Antibody Fv variants against a Methanobrevibacter gp18 domain protein

A loop phenylalanine, flanked by a glycine and a pair of aspartates, is the landmark of this site. The target is the cyanophage baseplate Pam3 plug gp18 domain-containing protein from Methanobrevibacter sp., possibly just one domain of it, and the binder is an antibody Fv. All structures and binding outcomes here are computed predictions, not measurements.

Target sequence: MDILTIPIQQIPDQVFNVTLGEQECEIHLYLRFRYVYMDLIVDDKTLFRGKICLNGVNMVEHEYLGFKGQLKFVDTQGFDDPYYTGFDERWFLTYVQ

Starting design: VH: EVQLQQSGPELVQPGASVKISCKTSGYTFTHLSIHWVKQSHGKSLEWIGGIIAIDGITSYKQSFKDKATLTVDKSSSTAYMELNSLTSEDSAVYYCATSNLRYWGQGTLVTVSA VL: DILLTQSPAILSVSPGERVSFSCRASQSVGESLHWFQQRINGSPRLLIEYADELQSGIPSRFSGSGSGTDFTLTINSVESEDIADYYCQQSDKLPKTFGSGTKLEIK

Binder residues carry H: for the heavy chain or L: for the light chain, and target residues have no prefix. Numbering is sequential along each chain, without an antibody numbering scheme.

At the start, the target's Phe79 lies against H:Ser33, H:His35, H:Ile52 and H:Ser59. Next to it, L:Leu94 rests on Gly78, L:Lys96 forms a salt bridge with Asp80, and H:Arg102 forms another with Asp81. This design is the first running best.

Variant 1. Given H:N100Q and L:S32Y, binding to the target is predicted to rise. In CDR-L1, L:Ser32 has no lasting contact, whereas L:Tyr32 lies against Arg90 and Trp91, partners that suit an aromatic ring. In CDR-H3, H:Gln100 stays against Asp80 but lacks the asparagine's hydrogen bonds to Asp80 and Asp81. Elsewhere, H:Ile54 reaches Val57, L:Glu31 bonds to Thr85, H:His31 shifts from Leu54 and Val57 to Ile52, and H:Ser33 loses its bond to the Phe79 backbone. The tyrosine's added surface is a plausible cause, though neither replacement is tested alone. Both enter the running best.

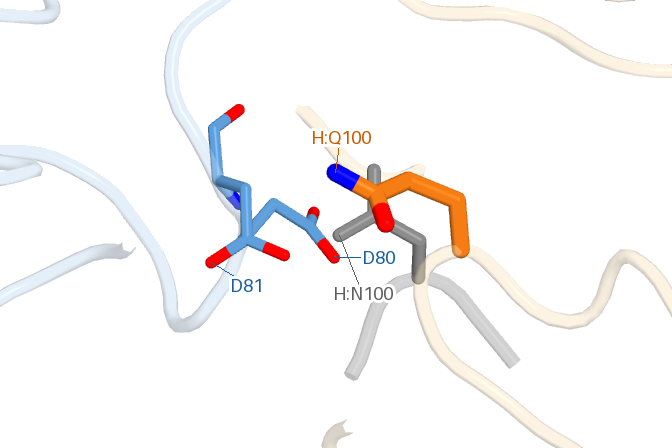
H:N100Q beside Asp80 and Asp81, with the old side chain in gray, the new one in orange and target residues in blue. The close-ups each come from a single predicted structure, whose polar contacts are dashed; the text goes by what most predictions agree on, which may be fewer bonds.

Variant 2. Introduced together, L:E53W and L:D92Q are a predicted setback for binding. L:Trp53 in CDR-L2 spreads over Leu31, Phe33 and Arg34 and hydrogen-bonds to Arg34 and Tyr83, but gives up the glutamate's salt bridge with Arg34. In CDR-L3, L:Gln92 only grazes Gln77, where the aspartate makes hydrogen bonds. L:Tyr32 also slips off Arg90. The extra aromatic surface apparently does not cover these losses, and the pair is dropped.

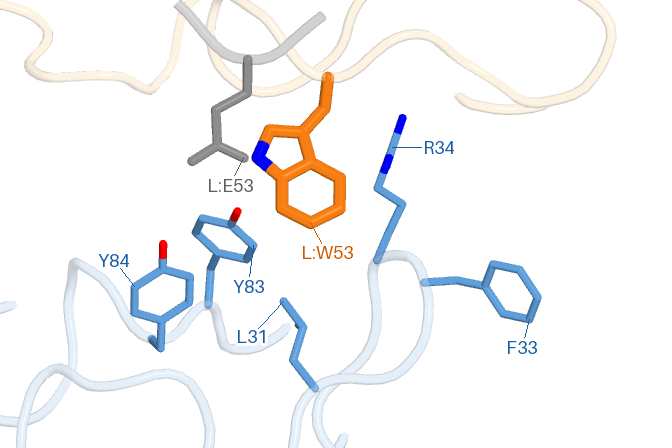
L:E53W with the target's Leu31, Phe33, Arg34, Tyr83 and Tyr84.

Variant 3. The H:R102Q, L:D92Q variant is built from the running best and is modelled as the weaker binder. H:Arg102 in CDR-H3 only brushes Arg34 and Tyr35 in the running best, while H:Gln102 hydrogen-bonds to both. L:Gln92 keeps the backbone bond to Gln77 but loses the side-chain one. Removing a positive charge near Asp81 may matter, as may L:D92Q, which is shared with variant 2. Neither replacement is kept.

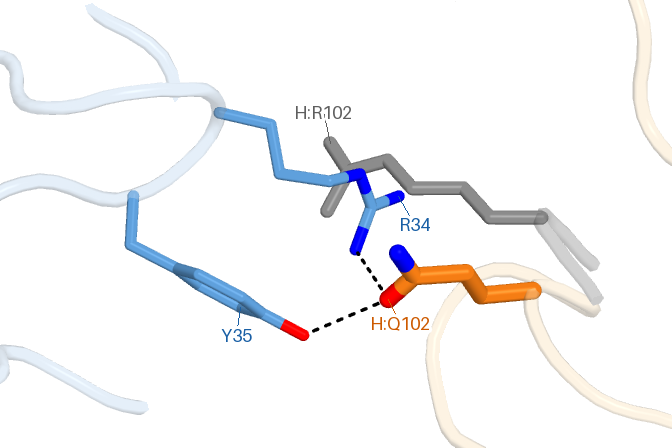
H:R102Q with the target's Arg34 and Tyr35.

Variant 4. With L:Y50K and L:L94F, engagement with the target likely fades sharply. L:Tyr50 in CDR-L2 normally lies against Tyr83, and L:Leu94 in CDR-L3 covers Gly78 and Phe79. The variant yields no reliable docked structure, so its contacts are unknown. Losing an aromatic pairing and enlarging a side chain that faces glycine could each do harm. The running best stands.

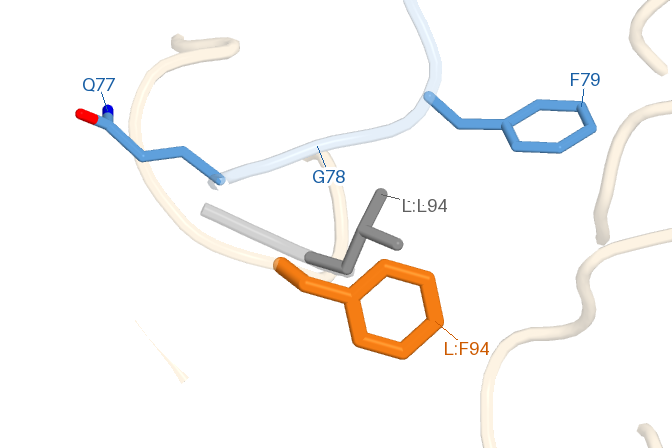
L:L94F laid onto the earlier design's pose, with Gln77, Gly78 and Phe79.

Variant 5. Once H:G50Y and H:I54L are in place, the binder is expected to hold the target far more loosely. Both sit in CDR-H2, where H:Gly50 lies at the edge of Phe79 and H:Ile54 meets Val57. The variant cannot be placed on the target with confidence. A tyrosine in place of glycine may crowd Phe79, although the change in branching at H:54 cannot be ruled out. Both are discarded.

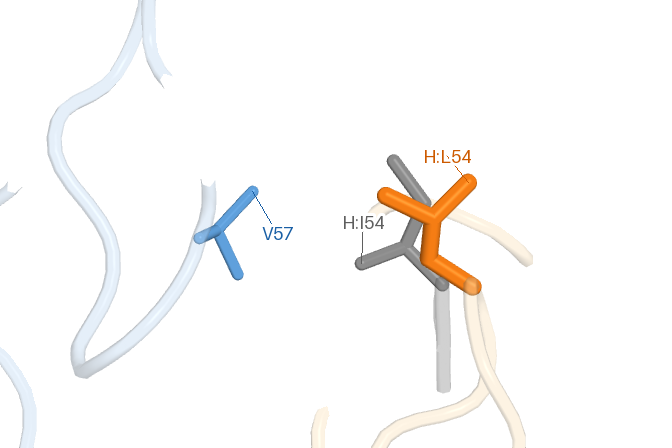
H:I54L laid onto the earlier design's pose, with Val57.

Variant 6. Introduce H:D55Y and the prediction is an improvement in binding. H:Asp55 in CDR-H2 scarcely reaches Gly56. H:Tyr55 rests against Val57 and hydrogen-bonds to the backbone of Asn58, and H:His31 regains contact with Leu54. Tyrosine seems well matched to this loop, offering a ring for the nonpolar valine and a distant hydroxyl for the backbone. The replacement joins the running best.

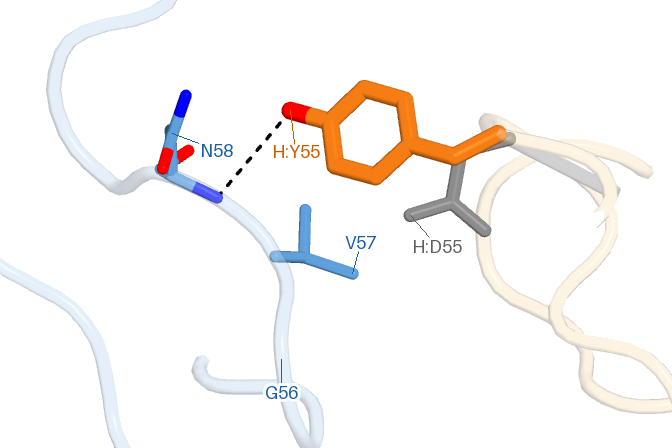
H:D55Y with the target's Gly56, Val57 and Asn58.

Variant 7. Computed binding, given L:Q55E, stays level. This CDR-L2 glutamine has only marginal contact with Arg34 in the running best, and the same is true of the glutamate. An opposite charge nearby yields no salt bridge here, and the glutamine stays.

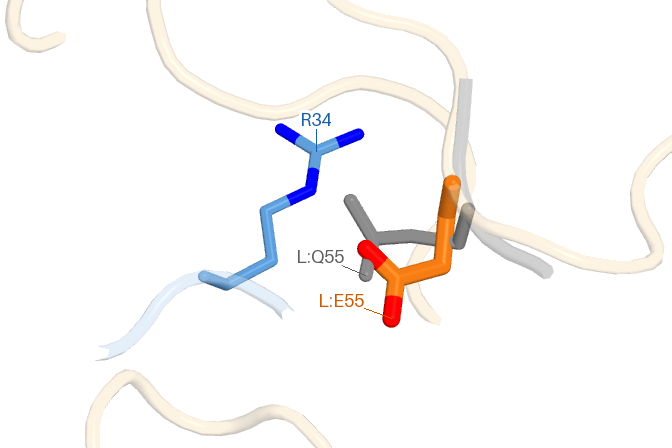
L:Q55E with the target's Arg34.

Variant 8. Introduced into this binder, L:A51V is a neutral change for predicted binding. Neither alanine nor valine at this CDR-L2 position makes steady contact with the target, so the added nonpolar bulk presumably has nothing to cover. It is not carried forward.

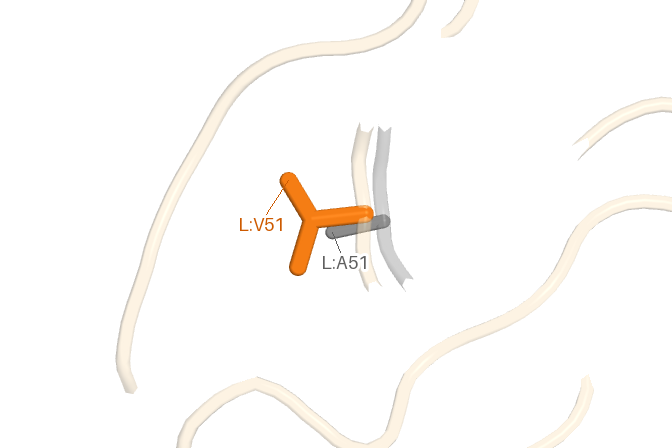
L:A51V, with no target residue close enough to be drawn.

Variant 9. Built from the running best, the H:Y55S, L:S91N variant is the weaker binder in the model. H:Ser55 loses the tyrosine's hold on Val57 and Asn58. L:Asn91 in CDR-L3 keeps the backbone bond to Arg90 and adds close contact and a hydrogen bond with Asp80. Given variant 6, the missing tyrosine is the likelier cause, though the asparagine's own effect is not isolated. Both are set aside.

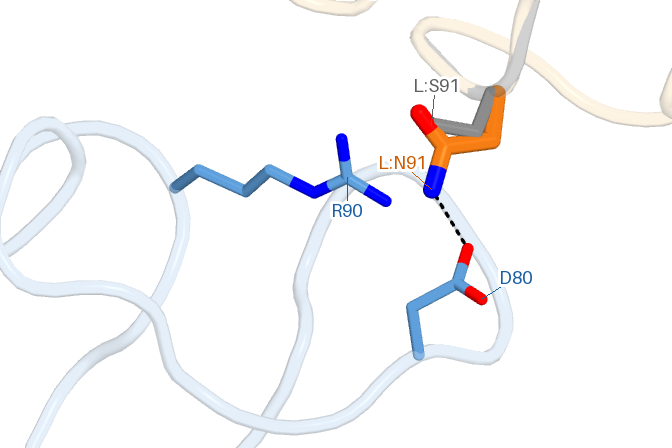
L:S91N with the target's Asp80 and Arg90.

Variant 10. The L:E49Y variant's engagement with the target likely fades. L:Glu49 is a framework residue, yet it forms a salt bridge with Arg34. The tyrosine trades this for contact with Arg34 and Tyr83, and H:Arg102 loses its hydrogen bond to Tyr35. This suggests that charge pairing is worth more here than a ring, so the glutamate remains.

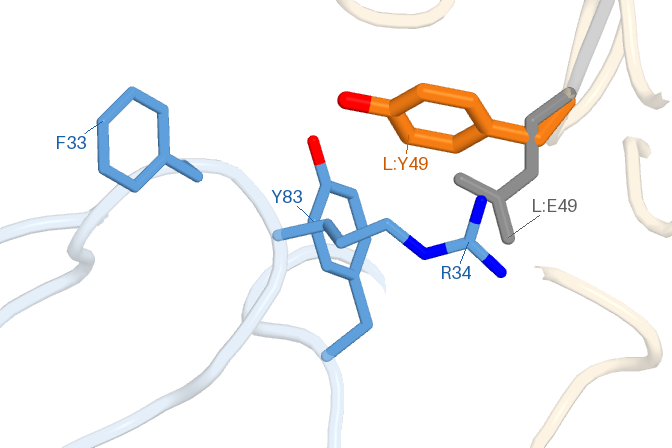
L:E49Y with the target's Phe33, Arg34 and Tyr83.

Variant 11. With H:S99T and L:E53Y installed, the binder is predicted to bind more loosely. H:99 in CDR-H3 makes only glancing contact as either serine or threonine. L:Tyr53 gives up the glutamate's hydrogen bond to Tyr83 and merely skims Phe33 and Arg34. As in variant 2, an aromatic residue displaces an acid near Arg34, a possible common cause, though each time a second replacement comes with it. The running best is unchanged.

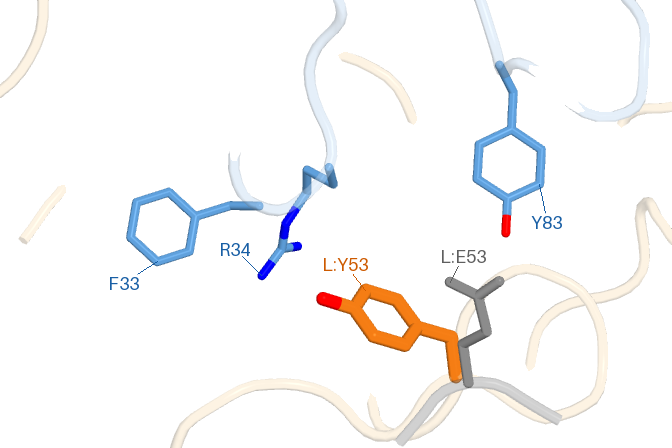
L:E53Y with the target's Phe33, Arg34 and Tyr83.

Variant 12. Introduce H:S59R and L:D92S, and the model shows no real shift in binding. H:Arg59 in CDR-H2 contacts Phe79 as the serine does. L:Ser92 retains only the backbone bond to Gln77, while H:Gln100 gains contact with Asp81 and H:Arg102 bonds to the Arg34 backbone. The side-chain bond from L:Asp92 thus seems dispensable or compensated, so its loss alone need not explain variants 2 and 3. Neither replacement is adopted.

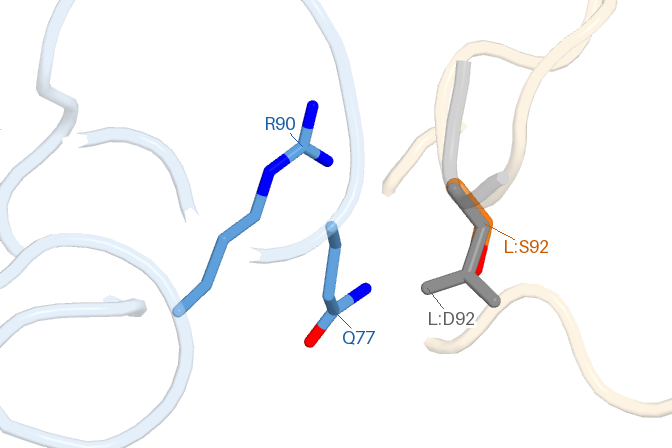
L:D92S with the target's Gln77 and Arg90.

Variant 13. Given H:I52T, predicted binding holds level. The smaller, more polar threonine in CDR-H2 still meets Phe79, and H:His35 also comes against that ring. Threonine shares isoleucine's beta branch, which may preserve enough of the shape. The running best keeps its isoleucine.

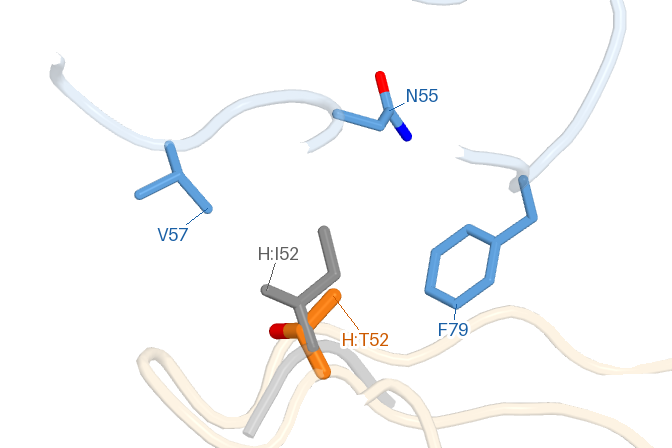
H:I52T with the target's Asn55, Val57 and Phe79.

Variant 14. Introduced alone, L:L94F is a large setback for modelled binding. The leucine's contacts with Gly78 and Phe79 disappear, and the phenylalanine only brushes Gln77. A larger, rigid ring probably fits this stretch of the loop poorly. This replacement could by itself account for variant 4, leaving the effect of L:Y50K unresolved. It is discarded.

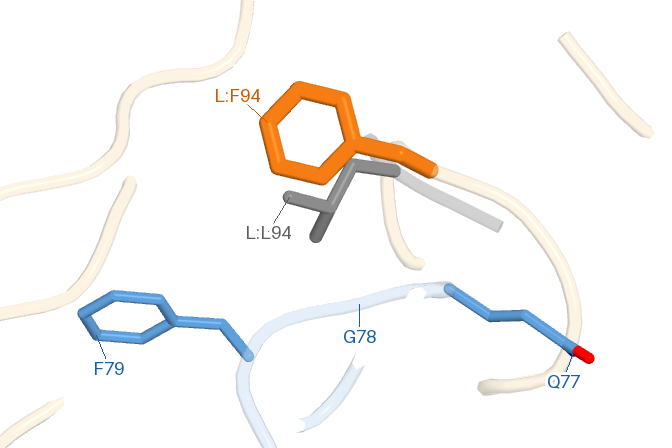
L:L94F with the target's Gln77, Gly78 and Phe79.

Variant 15. The L:L94F, L:K96Y variant, built from the running best, is predicted to be much the weaker binder. This time L:Phe94 does contact Gly78 and Phe79. Its CDR-L3 neighbour L:Tyr96 lies against Gly78 and Asp80 and hydrogen-bonds to Asp80, Arg90 and the Phe79 backbone, and H:His35 gains bonds to the same loop. However, the lysine's salt bridge with Asp80 is gone, as is the H:Arg102 bond to Tyr35. The contacts alone do not explain so large a drop, but every variant with L:Phe94 fares badly, which points to a cost of the ring even when it touches the loop. The pair is not kept.

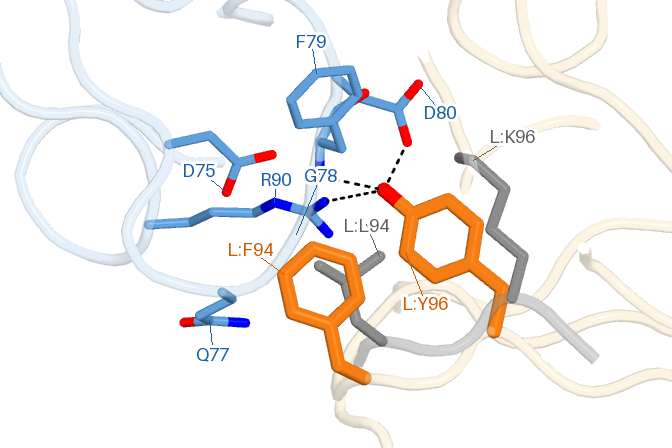
L:K96Y and L:L94F with the target's Asp75, Gln77, Gly78, Phe79, Asp80 and Arg90.

Variant 16. The H:S59V variant's engagement with the target likely remains steady. Valine meets Phe79 just as serine does, and L:Glu53 settles against Tyr83. Together with the arginine in variant 12, this suggests that H:59 accepts varied side chains. The serine stays.

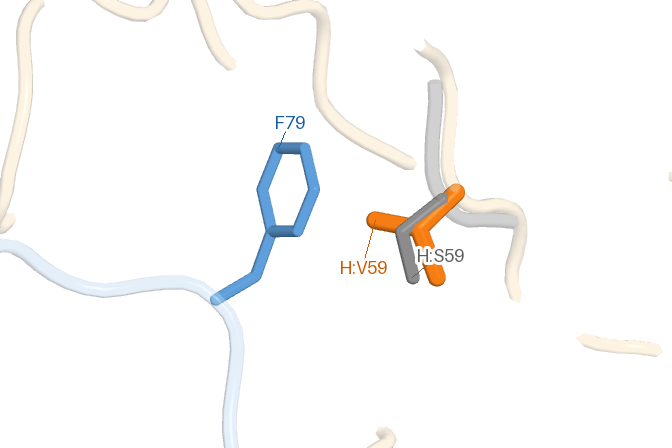
H:S59V with the target's Phe79.

Variant 17. Once H:Y55H is made, the binder is expected to bind the target far more loosely. Histidine loses the contact with Val57 and the bond to the Asn58 backbone, and only grazes Gly56. Though aromatic, it is shorter and more polar than tyrosine, and it seems to fall short as aspartate and serine do. Why the drop is so steep is unclear from the contacts. The tyrosine is retained.

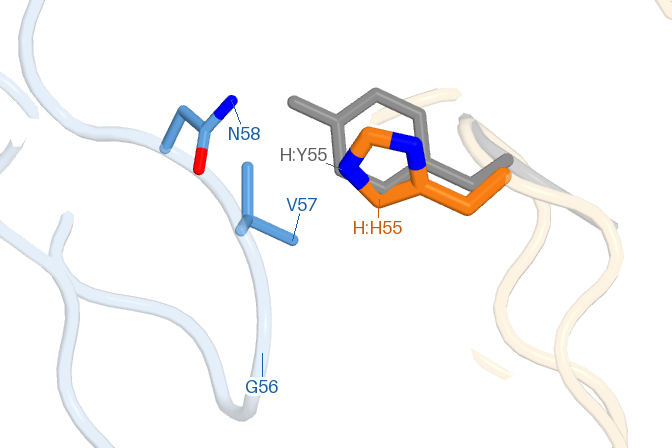
H:Y55H with the target's Gly56, Val57 and Asn58.

The best design overall is variant 6, carrying H:N100Q, L:S32Y and H:D55Y. Its predicted binding is far better than that of the start, and its interface is modelled with confidence. In this structure H:Gln100 also hydrogen-bonds to the Asp81 backbone.

Final design: VH: EVQLQQSGPELVQPGASVKISCKTSGYTFTHLSIHWVKQSHGKSLEWIGGIIAIYGITSYKQSFKDKATLTVDKSSSTAYMELNSLTSEDSAVYYCATSQLRYWGQGTLVTVSA VL: DILLTQSPAILSVSPGERVSFSCRASQSVGEYLHWFQQRINGSPRLLIEYADELQSGIPSRFSGSGSGTDFTLTINSVESEDIADYYCQQSDKLPKTFGSGTKLEIK

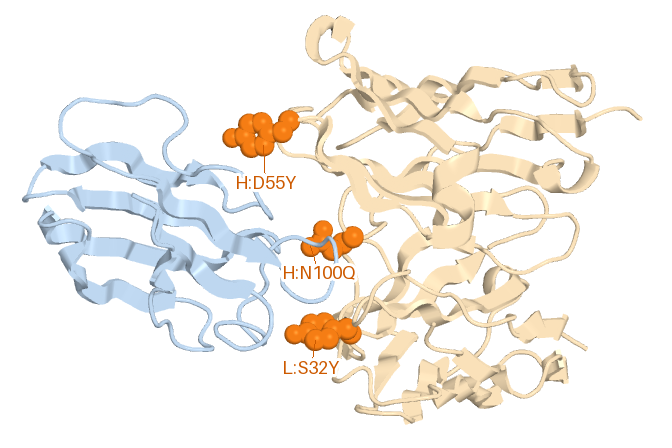
The whole final complex, with the target in pale blue, the binder in pale orange and the side chains that differ from the start as orange spheres.

The predictions favor a binder that fits closely around the target's Gly78, Phe79 and Asp80, with leucine at L:94 and, in the best design, lysine at L:96 to pair with Asp80. Around Phe79, H:52 tolerates threonine and H:59 tolerates valine, without gain. On the flanks they favor tyrosines that reach otherwise uncovered surface. The evidence is clearest at H:55, against Val57 and the Asn58 backbone. L:Tyr32 against Arg90 and Trp91 is supported only jointly with H:Gln100. Near Arg34 and Tyr83 they favor glutamate at L:49 and, less certainly, at L:53, with L:Tyr50 and H:Arg102 left in place.

The predictions argue against phenylalanine at L:94, shorter polar residues at H:55, aromatic rings in place of the acids near Arg34, and possibly bulk at H:50. Replacements at the margins, such as those at L:51 and L:55, bring no predicted benefit, and added contacts do not reliably make up for a lost charge pair or a poor fit.